Reading the interface between a minibinder and a Heliorestis nuclease-domain protein

The surface this binder covers is a helical stretch of the target with aromatic and acidic side chains, together with a nearby strand and its adjoining loop. The target is a Phage-Barnase-EndoU-ColicinE5/D-RelE like nuclease 3 domain-containing protein from Heliorestis, and the sequence shown may be a single domain of it. Every structure and change in binding described here is computed from modelled interfaces, with nothing measured.

Target sequence: MKKRIFDPSSRDIQIVGELDLEKVKSLVGVQFPEATVYIYPGAIKHIKKKHADIFETHYFFIPEIIVAPDYIGKNPKEPASIELYKRLNPTLLVAVKLSPKGYLHLSSFYDLDNAEHKIQKRLRTGRIVPYK

Starting binder, 93 residues: MKVKARITSDGKVKKVKVMLAKLGDNVYIIIVLIKKNGEKLVVWVFIDLKTRTAEVVAQLGDVKVTVIQDPNNPRKVRATFPDEGTTVDAEVV

Predicted structure:
């Protein structure tokens, strides 16, 4: 099996995946201008500062999380952001945000503390839905 | 599902961590070697339980690794790191 991953040491802007725009629209009601999700060197630096251990061991899986999450939602505090959840043991969260220039970018990546409790609560409140 | 590991080391590395990640039927064993200078080497081993195959699909850092899957138990692999004097025997349980 061949997998493409981005280079976490690169100073270049890189592509980490493509969203299914029709599915995102149908599931969370958000229309993005394009499907390509980028990762910026500054985002990698920020993630390493806060979540180094999980990034170093699990960044390999980011493209799969973007293509095929288990749950999707909107962050109520971030109007141009979606959250993608994947149960990988641990459960991982990828936040994707629309920049002012109109590009989608990965803004956060971390393992979700108390993941099963949070997932059930967020499903109950409608913050997230199954990605089906 | 979790991973059990037996680590054999000649003391060249400070610490070895072994973790499991699962994507549907696709299982990944993640091996982290922490060198005495603090440098981290990471190897991702993909195990396809249906096709009974195992391979290194990615690595971080300058590391040589050989992975051998047990021919009688596809859940068992041996990863050998000759430059780090380390062998990891891992089983998905």
């Amino acid at each position: 099996m061949k997998k493409r991953i981005f280079d976490p040491s690169s100073r270049d802007i890189q592509i980490v995946g493509e969203l299914d725009l029709e599915k995102v629209k149908s599931l969370v009601g958000v229309q993005f201008p394009e499907a390509t999700v980028y990762i910026y060197p500054g985002a990698i630096k920020h993630i390493k500062k806060k979540h180094a251990d999980i990034f170093e061991t699990h960044y390999f899986f980011i493209p799969e999380i973007i293509v095929a999450p288990d749950y999707i939602g909107k962050n109520p505090k971030e109007p141009a952001s979606i959250e993608l959840y994947k149960r990988l043991n641990p459960t991982l969260l990828v936040a994707v945000k629309l920049s002012p220039k109109g590009y989608l970018h990965l803004s956060s990546f971390y393992d979700l503390d108390n993941a099963e409790h949070k997932i059930q609560k967020r499903l109950r409140t409608g913050r997230i839905v199954p990605y089906k | 599902m979790k991973v059990k590991a037996r680590i054999t080391s000649d003391g060249k590395v400070k610490k070895v961590k072994v973790m499991l990640a699962k994507l549907g039927d696709n299982v990944y064993i993640i091996i982290v070697l922490i060198k005495k200078n603090g440098e981290k080497l990471v190897v991702w081993v993909f195990i396809d339980l249906k096709t009974r195959t195992a391979e290194v699909v990615a690595q971080l850092g300058d590391v040589k690794v050989t992975v051998i899957q047990d021919p009688n138990n596809p859940r068992k692999v041996r990863a050998t790191f000759p430059d780090e004097g380390t062998t990891v025997d891992a089983e998905v349980v």

At the start, the binder lays the face of a sheet across the target's helical residues. Binder M19, A21, L23, Y28 and I30, on strands 2 and 3, cover a patch that includes target T57, H58 and F61. On strand 4, binder K40 pairs with target D53 and E56, while W44 lies against target T57, Y59, F60 and F61. Binder V57 and A58, on strand 5, meet target F60. Each round is compared with the parent, meaning the best design so far.

1. What does L60S do in a binder loop? The modelled interface improves, and S60 is carried forward. The leucine only grazes target P8 and Y59, and the serine keeps just a faint touch on Y59. No new contact explains the gain, though a small polar residue may suit a loop position where leucine has little to bury itself against.

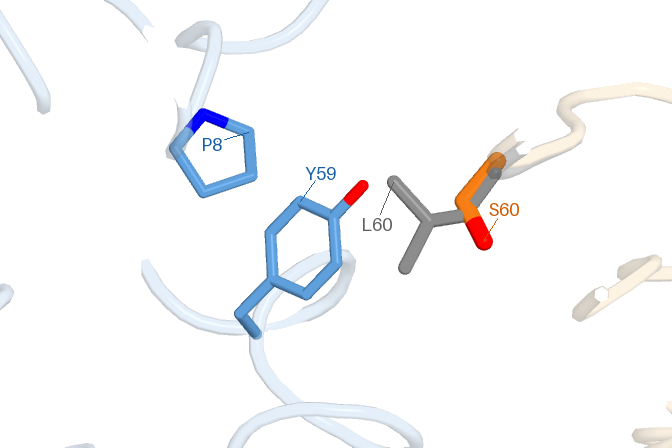
L60S beside target P8 and Y59, with the old side chain gray, the new one orange and target residues blue, as in all the close-ups. These views use one predicted model apiece and draw its polar contacts as dashes; some don't hold up in repeat predictions, and the text doesn't count them.

2. How does K22W fare on binder strand 2? It is disfavored by the calculation, so the parent stays. The lysine lies at the fringe of target R87 and L88. With tryptophan, the binder cannot be placed reliably on the target, which leaves no trustworthy new contacts to explain the result.

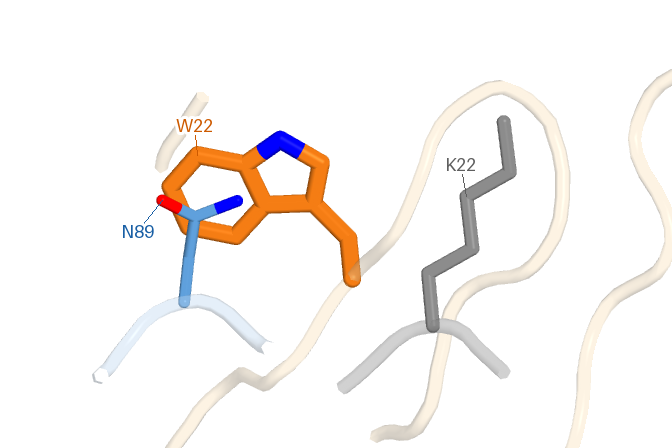
K22W shown with target N89.

3. What happens with K40I on strand 4? Predicted binding is much weaker, and K40 is retained. The lysine forms salt bridges with target D53 and E56 and also rests against E56. Isoleucine has neither the charge nor the reach for this, and the variant's position on the target becomes uncertain. The likely lesson is that this acidic spot needs a positive partner.

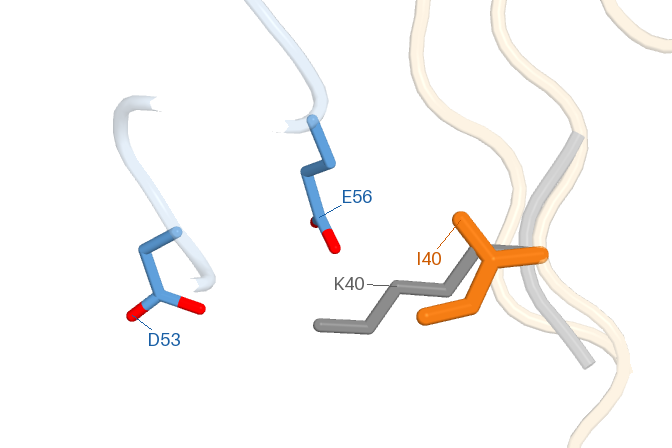
K40I, with the variant overlaid on the parent's pose, near target D53 and E56.

4. And L41T, at the next position along strand 4? This replacement comes out ahead in the prediction and joins S60 in the parent. Neither leucine nor threonine makes a consistent contact with the target, so the contacts offer no explanation. Threonine is branched close to the backbone and generally suits strands, so the effect may lie within the binder's own sheet.

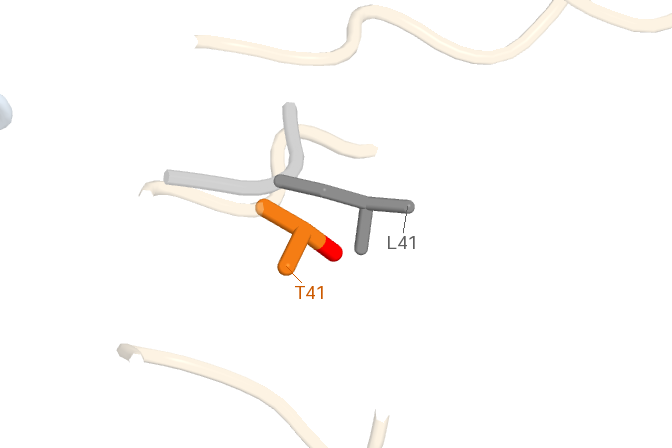
L41T, with no target residue near enough to be drawn.

5. What does K22W do now that the parent carries T41? The modelled interface deteriorates, and the lysine stays. In this parent, the backbone of K22 hydrogen-bonds to the backbone of target L88. The tryptophan variant instead has a backbone hydrogen bond to target N89 and rests against that residue, while binder L23 loses its contacts with target E64 and K86. In this setting, the new contact seems to come at the expense of the neighbor's fit.

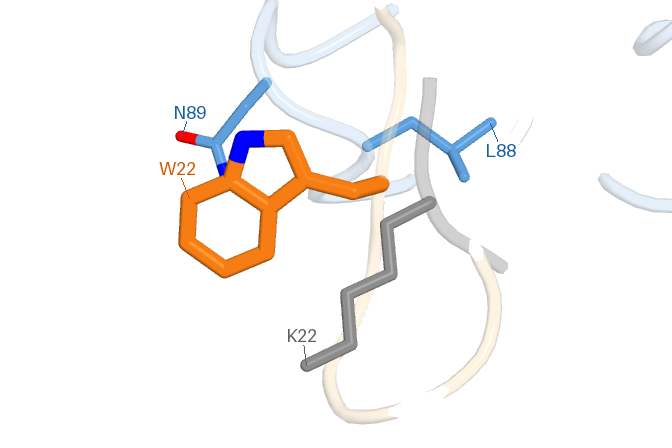
K22W alongside target L88 and N89.

6. Does V56I on strand 5 change anything? The prediction is essentially unchanged, and the parent keeps valine. V56 brushes target M1 and K2, and the slightly longer isoleucine brushes target K3. Both are branched, nonpolar residues suited to a strand, and neither engages the start of the target chain closely.

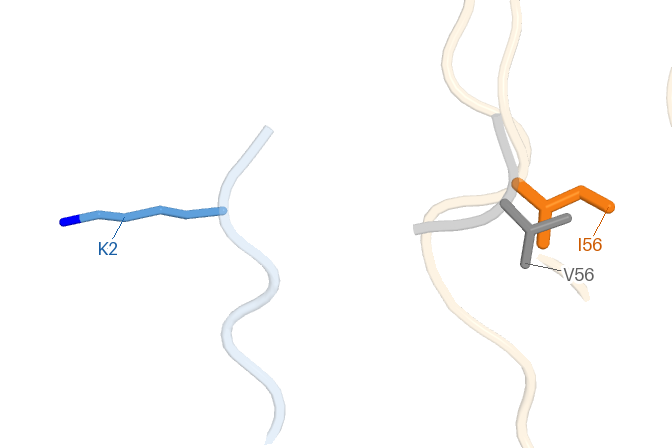
V56I near target K2.

7. What is the effect of A58Y, further along strand 5? It is predicted to destabilize the complex severely and is dropped. The alanine's methyl group sits against target F60, whereas the tyrosine variant has no dependable binding position in the model. Aromatic rings can stack well when they have room, but here a large ring probably cannot fit between the strand and the target.

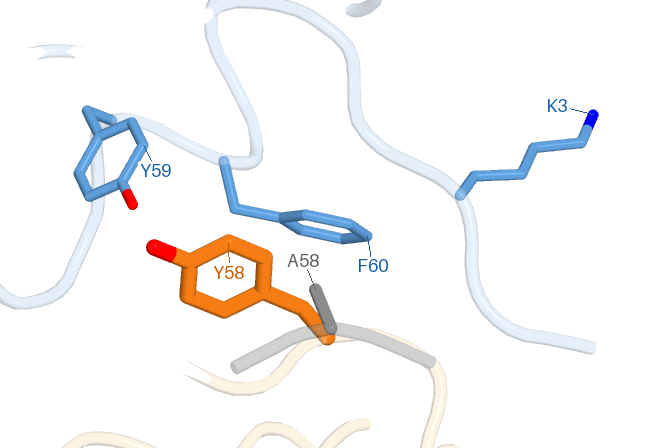
A58Y, with the variant overlaid on the parent's pose, among target K3, Y59 and F60.

8. How does E55A, also on strand 5, compare with the parent? It comes out behind in the prediction, so E55 remains. The glutamate hydrogen-bonds to the backbone of target M1, while alanine has no lasting contact with the target. A methyl group cannot accept a hydrogen bond, and losing this link to the target's first residue plausibly accounts for the setback.

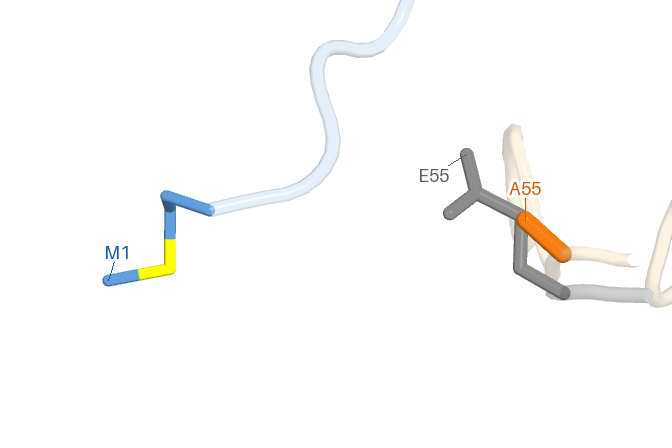
E55A next to target M1.

9. What about K22R on strand 2? Predicted binding stays about level, and the parent is unchanged. Arginine makes the same backbone-to-backbone hydrogen bond with target L88 that lysine does. That bond does not use the side chain, and exchanging one long, positive residue for another appears to leave it undisturbed.

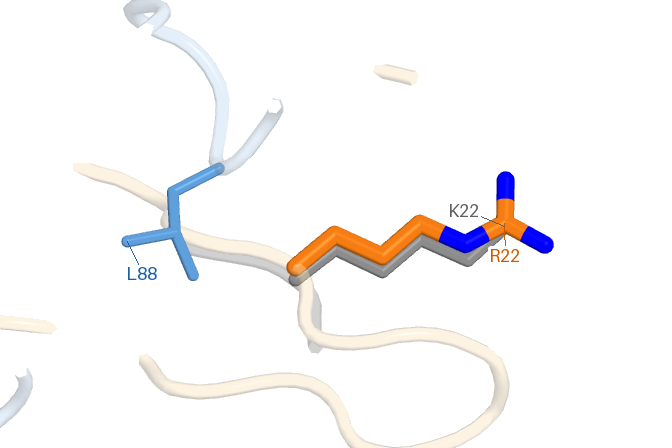
K22R next to target L88.

10. Where does E55P leave the design? Predicted binding is weaker, and glutamate is kept. Like alanine, proline gives up the hydrogen bond to the backbone of target M1. In addition, binder V57 comes away from target F60, and binder L23 from target K86. Proline lacks a backbone NH and may distort strand 5, but the missing link to M1 is the explanation that fits both replacements.

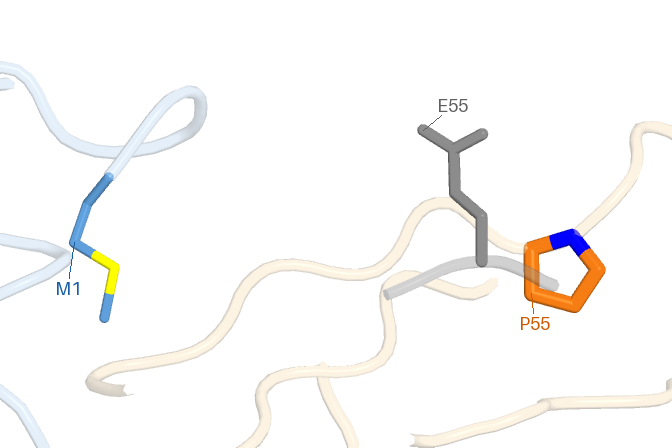
E55P shown with target M1.

11. What follows from F46E on strand 4? It is favored by the calculation, and E46 enters the parent alongside S60 and T41. Neither the ring nor the carboxylate holds a regular contact with the target. Glutamate might benefit from the lysines near the start of the target chain, or simply sit better in water, but the contacts establish neither idea.

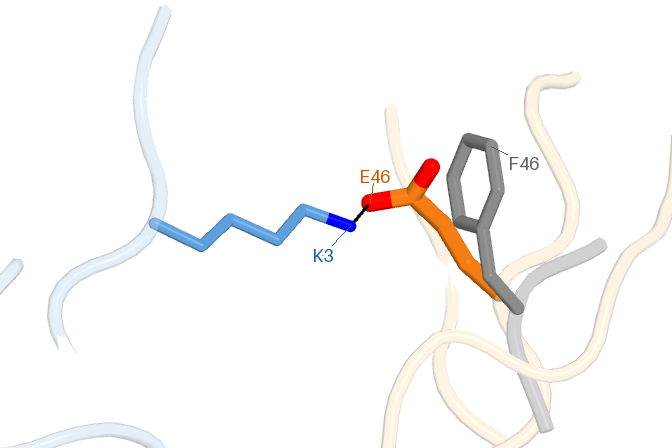
F46E with target K3.

12. What do K22W/A58G do together, on strands 2 and 5? The pair is predicted to stabilize the complex, and both replacements are carried forward. W22 keeps the backbone hydrogen bond to target L88 and adds close contact with L88 and N89, while binder L20 gains a backbone hydrogen bond to N89. Across the sheet, G58 only skims target K2 and F60, where alanine rested against F60. Removing the methyl may let the sheet settle so that the tryptophan fits. However, A58G is never tested alone, and the parent has also gained E46 since K22W was last tried, so the credit cannot be assigned to either replacement.

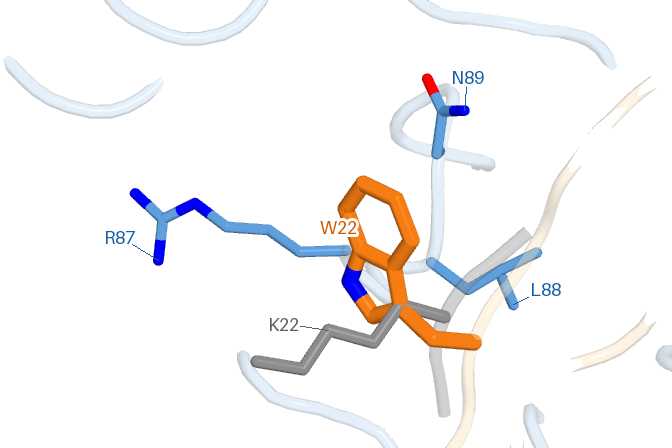
K22W from this round, shown with target R87, L88 and N89.

13. How does the design respond to W22Y/V42L, on strands 2 and 4? The modelled interface deteriorates sharply, and both replacements are discarded. Tyrosine preserves the tryptophan's backbone bond to target L88 and its contacts with L88 and N89. Leucine presses against target E56 and T57, which valine only grazes, but binder I30 loses target H58 and binder W44 no longer rests on target T57. The larger residue at 42 may hold the sheet away from the helix, although this round cannot separate the two changes.

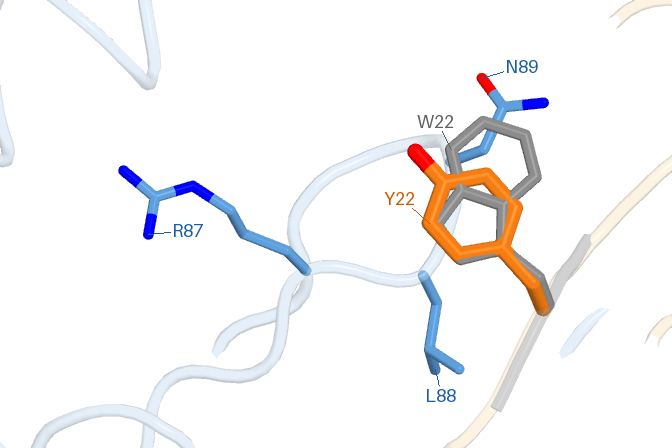
W22Y beside target R87, L88 and N89.

14. Does Y28F on strand 3 make a difference? The calculation finds little to choose between them, and Y28 stays. Tyrosine lies against target F61, whereas phenylalanine has no persistent target contact. The surrounding contacts rearrange: binder I29 picks up target F61, and binder I31 picks up target T57 and H58. Meanwhile binder W22, L23 and I30 lose their packing against target L88, K86 and H58, respectively. The gains and losses seem to offset each other.

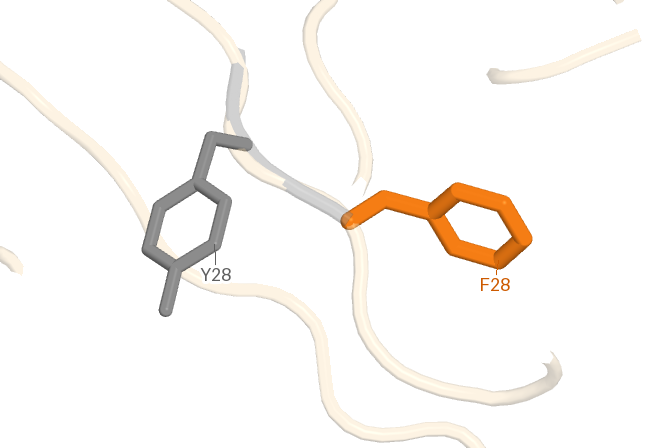
Y28F, with the parent overlaid on the variant's pose and no target residue near enough to be drawn.

15. What does V42R do on strand 4? It comes out far behind in the prediction, and valine is retained. V42 lightly touches target E56 and T57, and with arginine the model finds no reliable placement for the binder. A positive charge near E56 might look attractive, but arginine is also long and bulky. Limited room at position 42 would fit both this result and the round containing V42L.

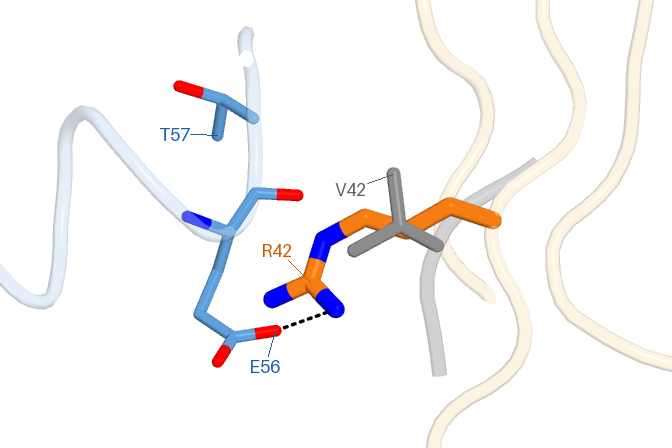
V42R near target E56 and T57.

16. What comes of W44F on the same strand? The calculation strongly disfavors it, so W44 stays. Phenylalanine still contacts target T57, Y59, F60 and F61, but it lacks the ring NH that lets tryptophan hydrogen-bond to the backbone of T57. Binder W22 also stops packing against target L88. Aromatic contact alone appears insufficient here, and the hydrogen bond, perhaps helped by the larger ring, probably holds the sheet in position.

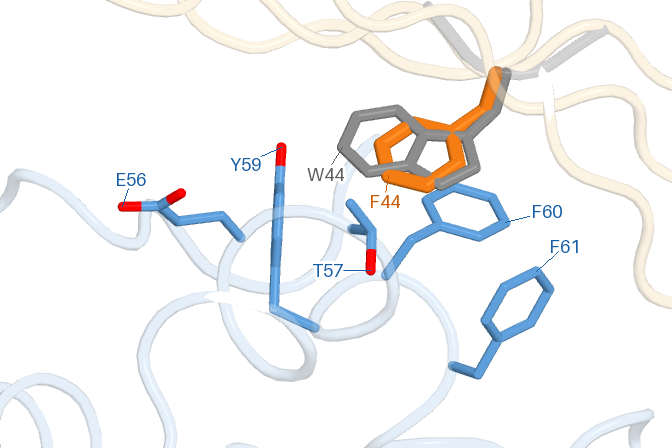
W44F among target E56, T57, Y59, F60 and F61.

The best design overall comes from round 12 and carries K22W/L41T/F46E/A58G/L60S. Its predicted binding is much stronger than that of the starting binder, and its interface is modelled with confidence.

Final binder: MKVKARITSDGKVKKVKVMLAWLGDNVYIIIVLIKKNGEKTVVWVEIDLKTRTAEVVGQSGDVKVTVIQDPNNPRKVRATFPDEGTTVDAEVV

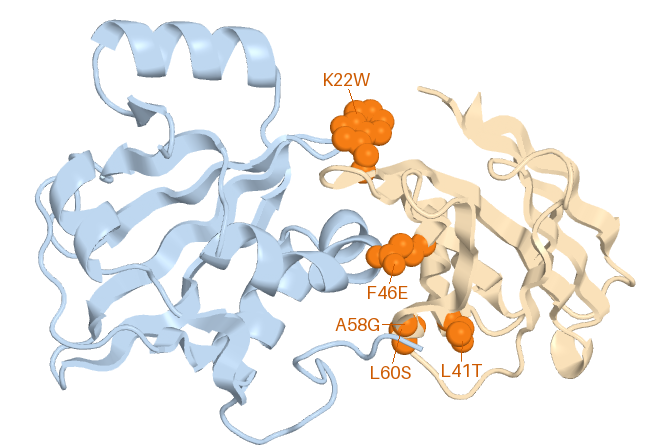
The whole final complex, with the target pale blue, the binder pale orange and the side chains that differ from the start as orange spheres.

On this target, the predictions favor a largely nonpolar sheet face over the helical patch from T57 to F61. Binder W44 is central, supplying both a broad ring and a hydrogen bond to the backbone of target T57. Around it, binder M19 covers target T57, and V57 covers target F60. Binder A21, L23, Y28 and I30 gather around target F61, with I30 also reaching target H58 and L23 reaching target E64, K86 and L88.

At the edges, the predictions favor a positive side chain at binder position 40, facing target E56, and glutamate at 55, whose link to target M1 appears in earlier parents but is not evident in the final model. Binder L20 and W22 make backbone hydrogen bonds to target N89 and L88, as binder Q59 does to target R4. Tryptophan at 22 is favored only in the design that also has G58 and E46. The polar residues T41, E46 and S60 are preferred to the original nonpolar ones, despite making little or no contact. By the same calculations, the things to avoid are bulky side chains at binder positions 42 and 58, loss of the charge at 40, alanine or proline at 55, and a ring at 44 that cannot donate a hydrogen bond.